# Reviewing a nanobody interface with HemY

This site on the heme biosynthesis protein HemY, from Tissierellia bacterium, poses a mixed chemical problem. Strands bearing hydrophobic side chains lie beside a helix and loop rich in glutamate, so a binder must cover greasy surface while accommodating charge and backbone polarity. Nothing here has been assayed: structures and binding effects alike are model predictions.

Target sequence, possibly one domain of the protein: MLINTTKETVDEIKKVIEEYPEEGSCVRIFLAGMGCSGPAFGLALDERGEKDLYYESEGQGFVMESSFYEEYGDFNIEYADGGYIVRPVNAPAAFNGCASCAGGCN

Starting nanobody: QVQLVESGGGVVQTGDSLMLSCTVSGHTFSRYDVGWFRQTPRKQREFVAAITRIGGNTIYGNSVKGRFTVSRDNAKNMVYLRMNSLKPEDTAVYFCAVSGANLIGGFYEETFEYWGQGTQVTVSS

Folding the sequences together gives this model.
């Protein structure tokens, strides 16, 4: 499992975790639902569970269920304009121009 | 078992400000992320703004960024949407909605479990 991030993205995540350390130390990638152009993915603070794959980037842990990874593969996560853009490495650009993106639609 | 009631809608003029409120019933309000969405007759629901249950992370849609502010008051079980510099394009039914996940991203209609009935905001030119 690989999660492509940037230092800037991880720095923003760490600010949230530092302010609210009791809410979780890992970032979970999950299926939020089926959007207008296919699956829509979300990010949440959580802890690593028994069925999770784990990856660490820039000192920040990321988790997802192994069955979820088998279906969607590796992910790109980027913080931009006050939000996060979350998409599989091999997915089409289904999130462009949509206000329902992870707050990254500007 | 969770009920949401929006209030504060009405008719205002271009350039005015308006504050919407959302009351969330239940003893676990502090455990929800809250989002605001809006709907016109011709469009799908549009994401407006969200605030996480932990209170520090606010997210805005592009069309409202810089004009709208979301906040929450856990003691009153309320979420507020302050709308400044209103435009005719902001005319819509505004809905609040909640999610039990500890979200930092992925604010879609499908992510939210419980919805209010909506409040009408009309902005005259």
């Amino acid at each position: 499992m690989l999660i492509n991030t940037t230092k800037e993205t991880v720095d923003e995540i760490k600010k949230v975790i530092e302010e609210y350390p009791e809410e979780g130390s890992c970032v979970r990638i999950f299926l939020a639902g089926m959007g207008c152009s296919g699956p829509a993915f979300g990010l949440a603070l959580d802890e690593r569970g028994e069925k999770d794959l784990y990856y660490e980037s820039e000192g920040q842990g990321f988790v997802m269920e192994s069955s979820f990874y088998e279906e969607y593969g590796d992910f790109n996560i980027e913080y931009a304009d006050g939000g996060y853009i979350v998409r599989p490495v091999n997915a089409p650009a289904a999130f462009n121009g949509c206000a329902s993106c992870a707050g990254g639609c500007n | 078992q969770v009920q949401l009631v929006e209030s504060g809608g009405g008719v205002v003029q271009t350039g005015d400000s308006l504050m919407l409120s959302c009351t969330v019933s239940g003893h676990t309000f502090s455990r929800y992320d809250v989002g605001w969405f809006r709907q016109t007759p011709r469009k799908q629901r549009e994401f407006v703004a969200a605030i996480t249950r932990i209170g520090g992370n606010t997210i805005y849609g592009n069309s409202v960024k810089g004009r709208f502010t979301v906040s929450r008051d856990n003691a009153k079980n309320m979420v507020y949407l302050r709308m400044n510099s209103l435009k005719p394009e902001d005319t819509a039914v505004y809905f609040c909605a909640v999610s039990g996940a500890n979200l930092i991203g992925g604010f879609y209609e499908e992510t939210f479990e419980y919805w209010g009935q909506g409040t009408q905001v009309t902005v005259s030119s």

Numbering is sequential along each chain, without an antibody numbering scheme. Initially, the binder's CDR3 pairs with the backbone of target L43 and L45, while CDR2 meets target V16, Y20 and E23. Every edit is to the binder, and each design is built on and compared with the incumbent, the best design so far.

## 1. G56L and I104M

G56 in CDR2 has no steady contact. I104 in CDR3 packs against target V27, L43 and L45 and pairs with the L43 backbone.

This variant is predicted to bind worse and is dropped. It finds no reliable pose. Flexible methionine may fill the hydrophobic patch less well, but either edit could be responsible.

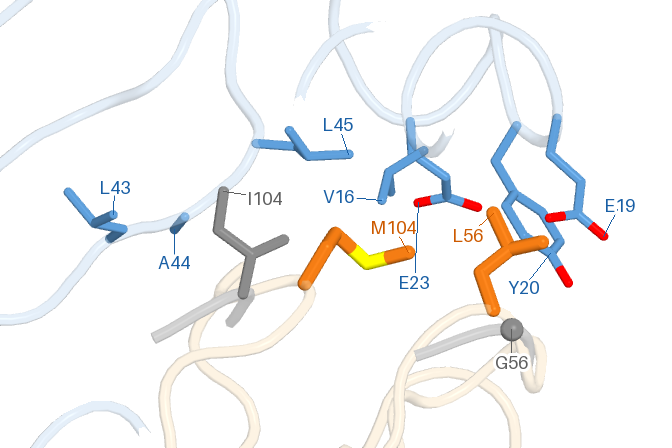
I104M and G56L laid onto the earlier pose near target Y20, L43 and L45, with old side chains gray, new ones orange and target residues blue. Throughout, dashed lines are the polar contacts of just the one model drawn; the description keeps to bonds found in a majority of the models.

## 2. G105S

G105 in CDR3 forms a backbone hydrogen bond with target L43.

The edit is predicted to favor binding and joins the incumbent. Serine keeps that bond and packs against target L43 and Y84. The pose shifts, bringing binder T52 into a hydrogen bond with target Y20 and binder I104 against target A44. A small side chain probably adds contact without disturbing the strand pairing.

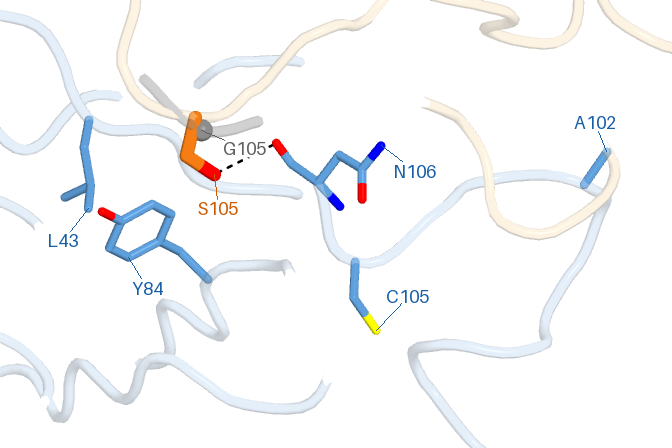
G105S beside target L43 and Y84.

## 3. G106S

G106 in CDR3 only grazes target A32, F41 and G42.

With G106S applied, predicted binding is greatly reduced, and glycine stays. No dependable pose emerges. The loop may lack room for a side chain here, or need backbone angles that favor glycine.

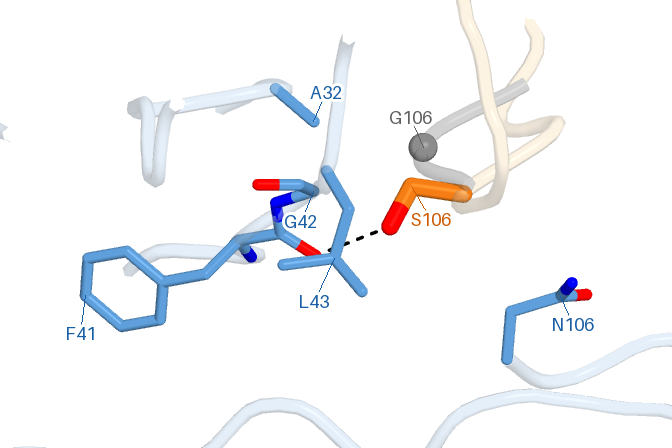
G106S near target A32, F41 and G42.

## 4. T52M and F107Q

T52 in CDR2 packs against target Y20 and hydrogen-bonds to it. F107 in CDR3 has no lasting contact.

Predicted affinity is compromised, so neither edit is kept. In a shifted pose, M52 loses steady contact, Q107 merely brushes target C101, A102 and G103, and binder E110 leaves target G33. Losing threonine's hydroxyl is a plausible cost, though the edits cannot be separated.

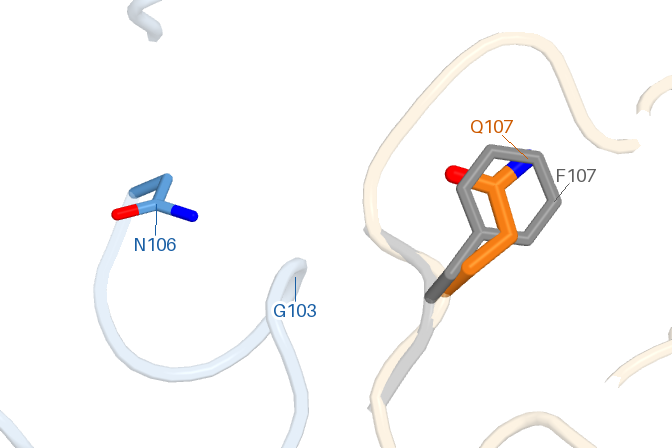
F107Q near target G103 and N106.

## 5. Y108L

Y108 in CDR3 lies against target A32 and A40.

The modelled interaction suffers badly, and tyrosine stays. The variant has no convincing pose. Branched leucine may sit poorly on these small residues, but the contacts do not establish why.

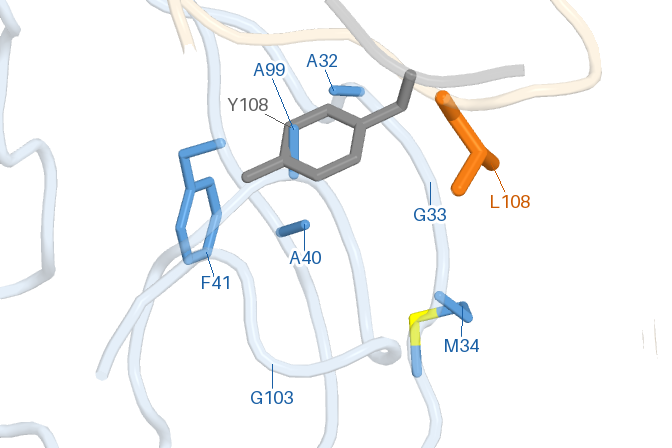
Y108L near target A32 and A40.

## 6. G55M and Y108D

G55 in CDR2 lightly touches target Y20, and Y108 covers target A32 and A40.

The prediction is a large loss in affinity, and both edits are discarded. No pose is well defined. A short carboxylate would suit an alanine patch poorly, although M55 may contribute too.

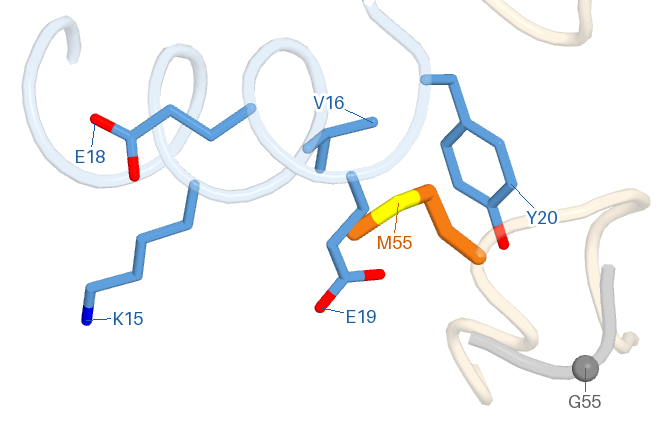
G55M laid onto the earlier pose near target E18, E19 and Y20.

## 7. S105K and G106A

S105 pairs with the target L43 backbone and packs against L43 and Y84. G106 skims target A32, F41 and G42.

This variant is expected to bind far worse and is set aside, with no trustworthy pose. Lysine may crowd the strand pairing, and design 3 suggests that losing G106 could be enough by itself.

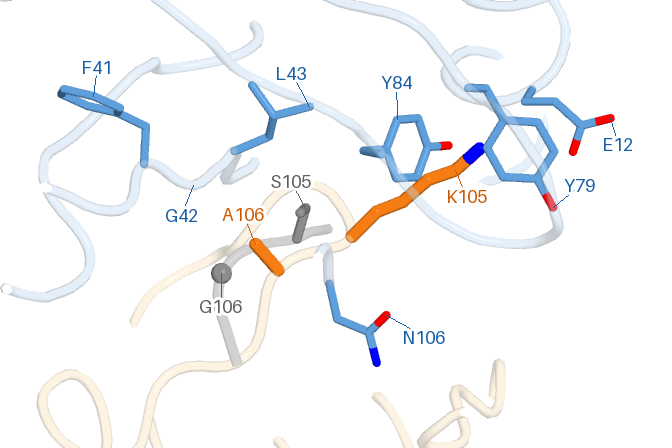
S105K and G106A laid onto the earlier pose near target G42, L43 and Y84.

## 8. G55R and N102P

G55 has only a glancing contact with target Y20. N102 in CDR3 packs against target E23 and L45 and pairs with the L45 backbone.

The pair is computed to be favorable for binding, and both edits carry forward. R55 packs against target E19, while P102 preserves the old contacts, necessarily using its carbonyl for the hydrogen bond. Binder T52 moves from target Y20 to E19, and binder D33 hydrogen-bonds to Y20. Arginine may complement the acidic helix and proline may stiffen CDR3, but neither is tested alone.

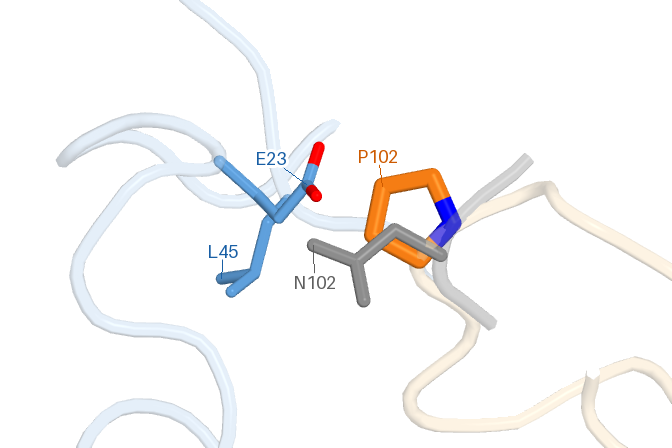
N102P beside target E23 and L45.

## 9. A101R

A101 in CDR3 makes no steady contact with the target.

With A101R applied, modelled binding is enhanced, giving a new incumbent. R101 packs against target F30, and the binder L103 backbone gains a hydrogen bond to target Y20. Arginine's long chain and flat guanidinium suit an aromatic neighbor, which may outweigh the losses, including the salt bridge from binder R53 to target E23.

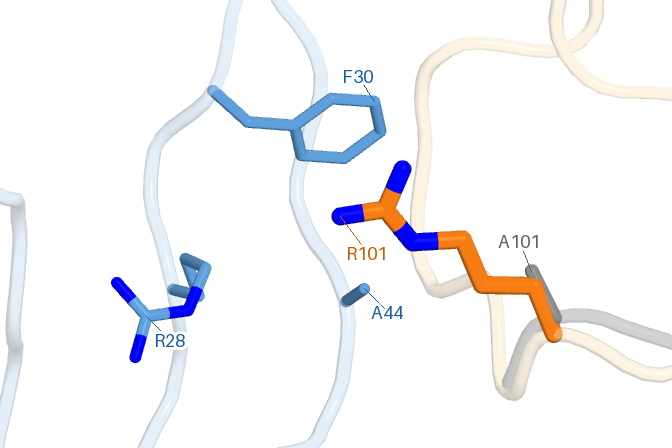
A101R near target R28, F30 and A44.

## 10. P102G and I104W

P102 touches target Y20, E23 and L45. I104 nestles among target I13, V16, V27, L43, A44 and Y84. Both form backbone hydrogen bonds to the target.

Predicted affinity is severely compromised, and the incumbent stands. The complex takes no reliable pose. Tryptophan could overfill the pocket, glycine could loosen the loop, or both.

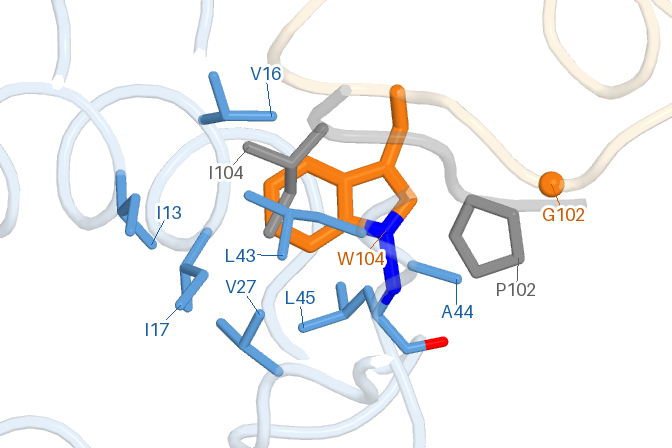
I104W and P102G near target V16, V27, L43 and L45.

## 11. S105Q and G106L

S105 sits against target L43 and Y84, bonded to the L43 backbone. Binder G106 here shares a backbone hydrogen bond with target N106.

The computed interaction suffers heavily, so both edits are dropped. Again no pose is dependable. The result fits a tight space along the target strand, though it does not show that glutamine alone is harmful.

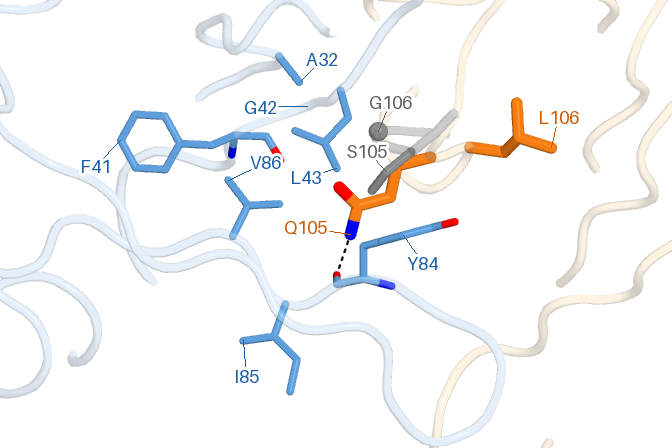
S105Q and G106L near target F41, G42, L43 and Y84.

## 12. R53I

R53 in CDR2 packs against target Y20.

The model points to a large loss in affinity, and arginine stays. I53 makes no steady contact, and target Y20 also loses its packing with binder D33 and its hydrogen bond to binder L103. Isoleucine is probably too short to reach the ring, weakening the arrangement around it.

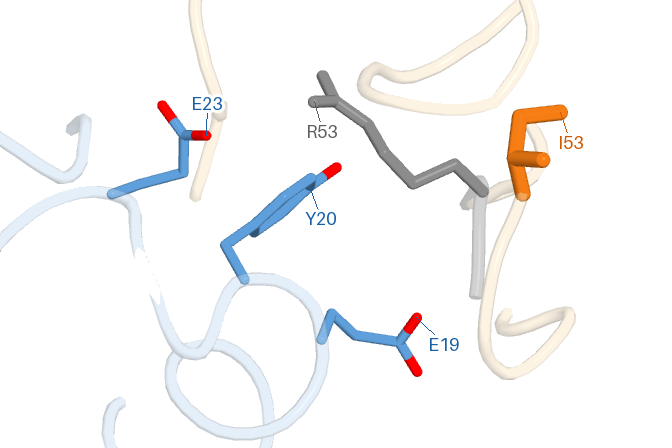
R53I near target E19, Y20 and E23.

## 13. I54L

I54 in CDR2 packs against target E19 and P21, and its backbone hydrogen-bonds to E19.

This variant is predicted to bind worse and is not adopted. L54 packs against target E19 and Y20, giving up P21 and the hydrogen bond. Binder R53 regains its salt bridge, but binder L103 loses its bond to Y20. With these neighbors, moving the side-chain branch seems to reseat CDR2 less favorably.

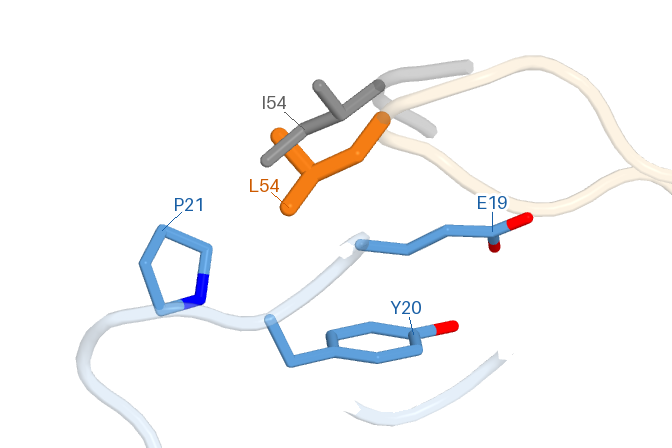
I54L beside target E19, Y20 and P21.

## 14. I54V and I104N

I54 rests on target E19 and P21, while I104 fills the hydrophobic pocket around target V27 and L43.

The pair is predicted to be strongly unfavorable and is discarded. No credible pose appears. Burying a polar amide among hydrocarbons is the likelier problem, though the shorter valine may also cost contact.

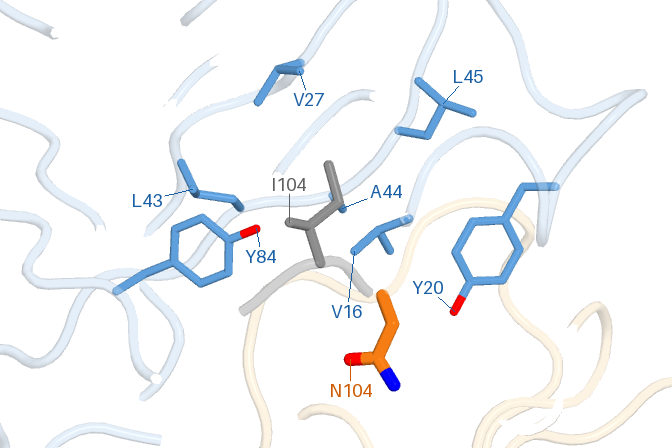
I104N laid onto the earlier pose near target V16, V27, L43 and Y84.

## 15. T52R and I54L

T52 packs against target E19 and hydrogen-bonds to it. I54 touches target E19 and P21, with its own backbone bond to E19.

With both edits applied, predicted binding is enhanced, and this becomes the incumbent. R52 packs against target V16 and E19 and hydrogen-bonds to Y20. L54 retains isoleucine's contacts, and the backbones of binder G56 and N57 gain bonds to E19. Since I54L alone fares worse, the gain points to R52, which may seat CDR2 more closely on the helix.

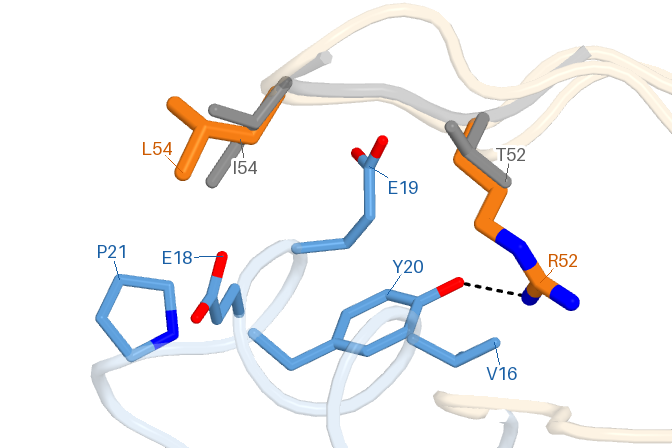
T52R and I54L near target V16, E19, Y20 and P21.

## 16. L54I and S105G

L54 contacts target E19 and P21. S105 touches target Y84 and bonds to the L43 backbone through both its backbone and its hydroxyl.

Modelled affinity is compromised, so neither reversion is kept. I54 retains only its E19 packing, and G105 only its backbone pairing. Design 2 suggests that losing serine explains at least part of the decline.

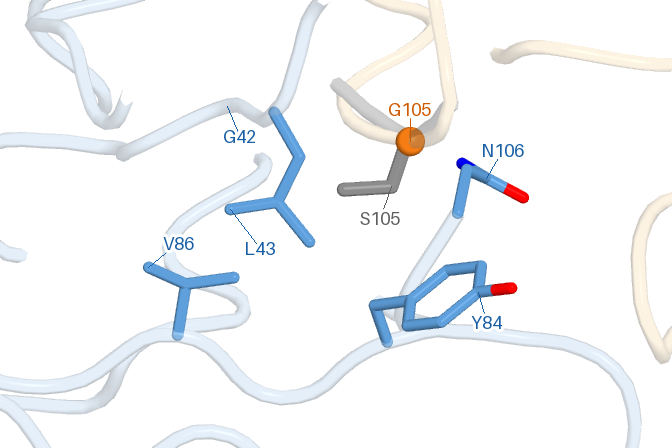
S105G near target L43 and Y84.

## 17. I104V

I104 packs against target I13, V16, V27, L43, A44, L45 and Y84, and pairs with the L43 backbone.

The predicted interaction suffers greatly, and isoleucine stays. Valine yields no reliable pose despite being just one methylene smaller. The pocket apparently demands a close match in size and shape, beyond hydrophobicity alone.

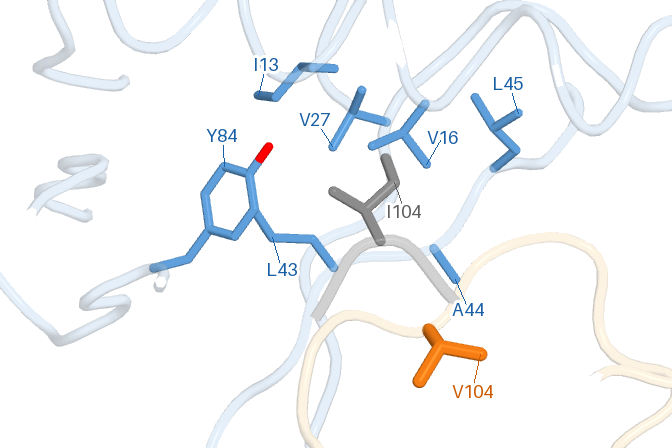
I104V laid onto the earlier pose near target I13, V16, V27 and L43.

## 18. L103Q

L103 in CDR3 packs against target F30.

The prediction is a steep loss in affinity, and leucine stays. Q103 only brushes F30 and nearby target residues. Backbone bonds from binder G56 and N57 to target E19 disappear, as does the bond from framework K65 to target D81. A polar amide probably covers the phenyl ring poorly, with effects that spread across the interface.

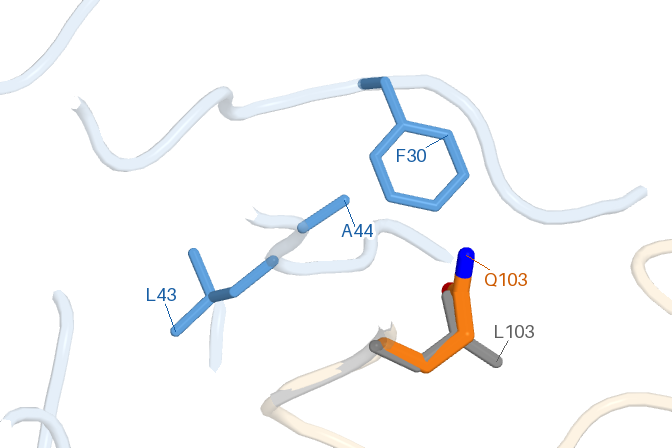
L103Q near target F30, L43 and A44.

## 19. Y108K

Y108 packs against target A32 and A40.

This variant is expected to bind about the same, and the incumbent keeps tyrosine. K108 holds A32 but not A40, and binder N57 loses a hydrogen bond to target E19. Lysine's long, unbranched chain may stand in for part of the ring, so aromaticity seems dispensable here.

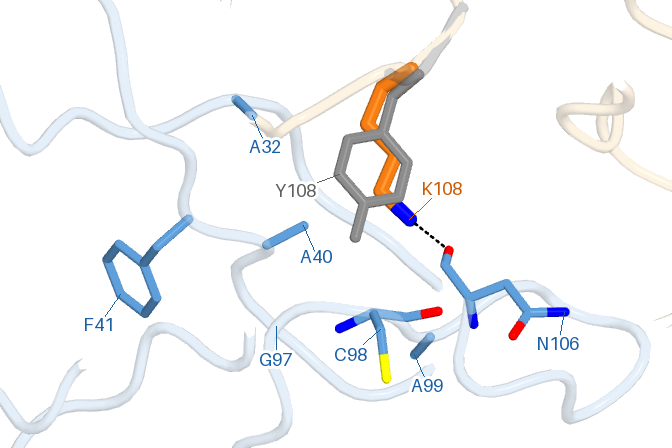
Y108K near target A32 and A40.

## What the predictions favor

The best design is design 15, carrying T52R, I54L, G55R, A101R, N102P and G105S. It is predicted to bind far better than the start, with a confidently modelled interface.

Its sequence: QVQLVESGGGVVQTGDSLMLSCTVSGHTFSRYDVGWFRQTPRKQREFVAAIRRLRGNTIYGNSVKGRFTVSRDNAKNMVYLRMNSLKPEDTAVYFCAVSGRPLISGFYEETFEYWGQGTQVTVSS

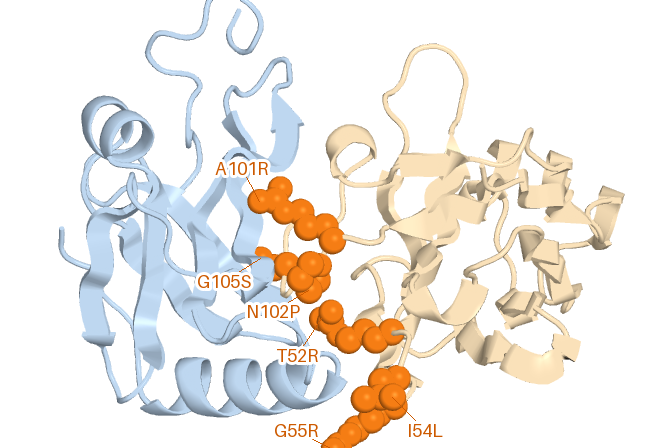
The whole final complex, with the target pale blue, the binder pale orange and side chains that differ from the start shown as orange spheres.

The predictions favor a CDR3 paired with the backbone of target L43 and L45, with binder I104 filling the adjacent pocket and L103 covering target F30. Keep a small serine at binder 105 and glycine at 106. Proline is accommodated at 102, and arginine helps at 101 despite the like charge of nearby target R28. Binder 108 accepts tyrosine or lysine against target A32.

In CDR2, they favor long, basic side chains along the acidic helix and loop: binder R52 and R53 engage target Y20, and R55 forms a salt bridge with target E18. The backbone of binder 54 to 57 gathers around target E19, and leucine at 54 is supported only alongside R52.

The clearest edits to avoid are those that fare badly alone: R53I, L103Q, I104V, G106S and Y108L. Other replacements at 104 and 106, larger residues at 105 and aspartate at 108 also look risky, though they are tested only in pairs.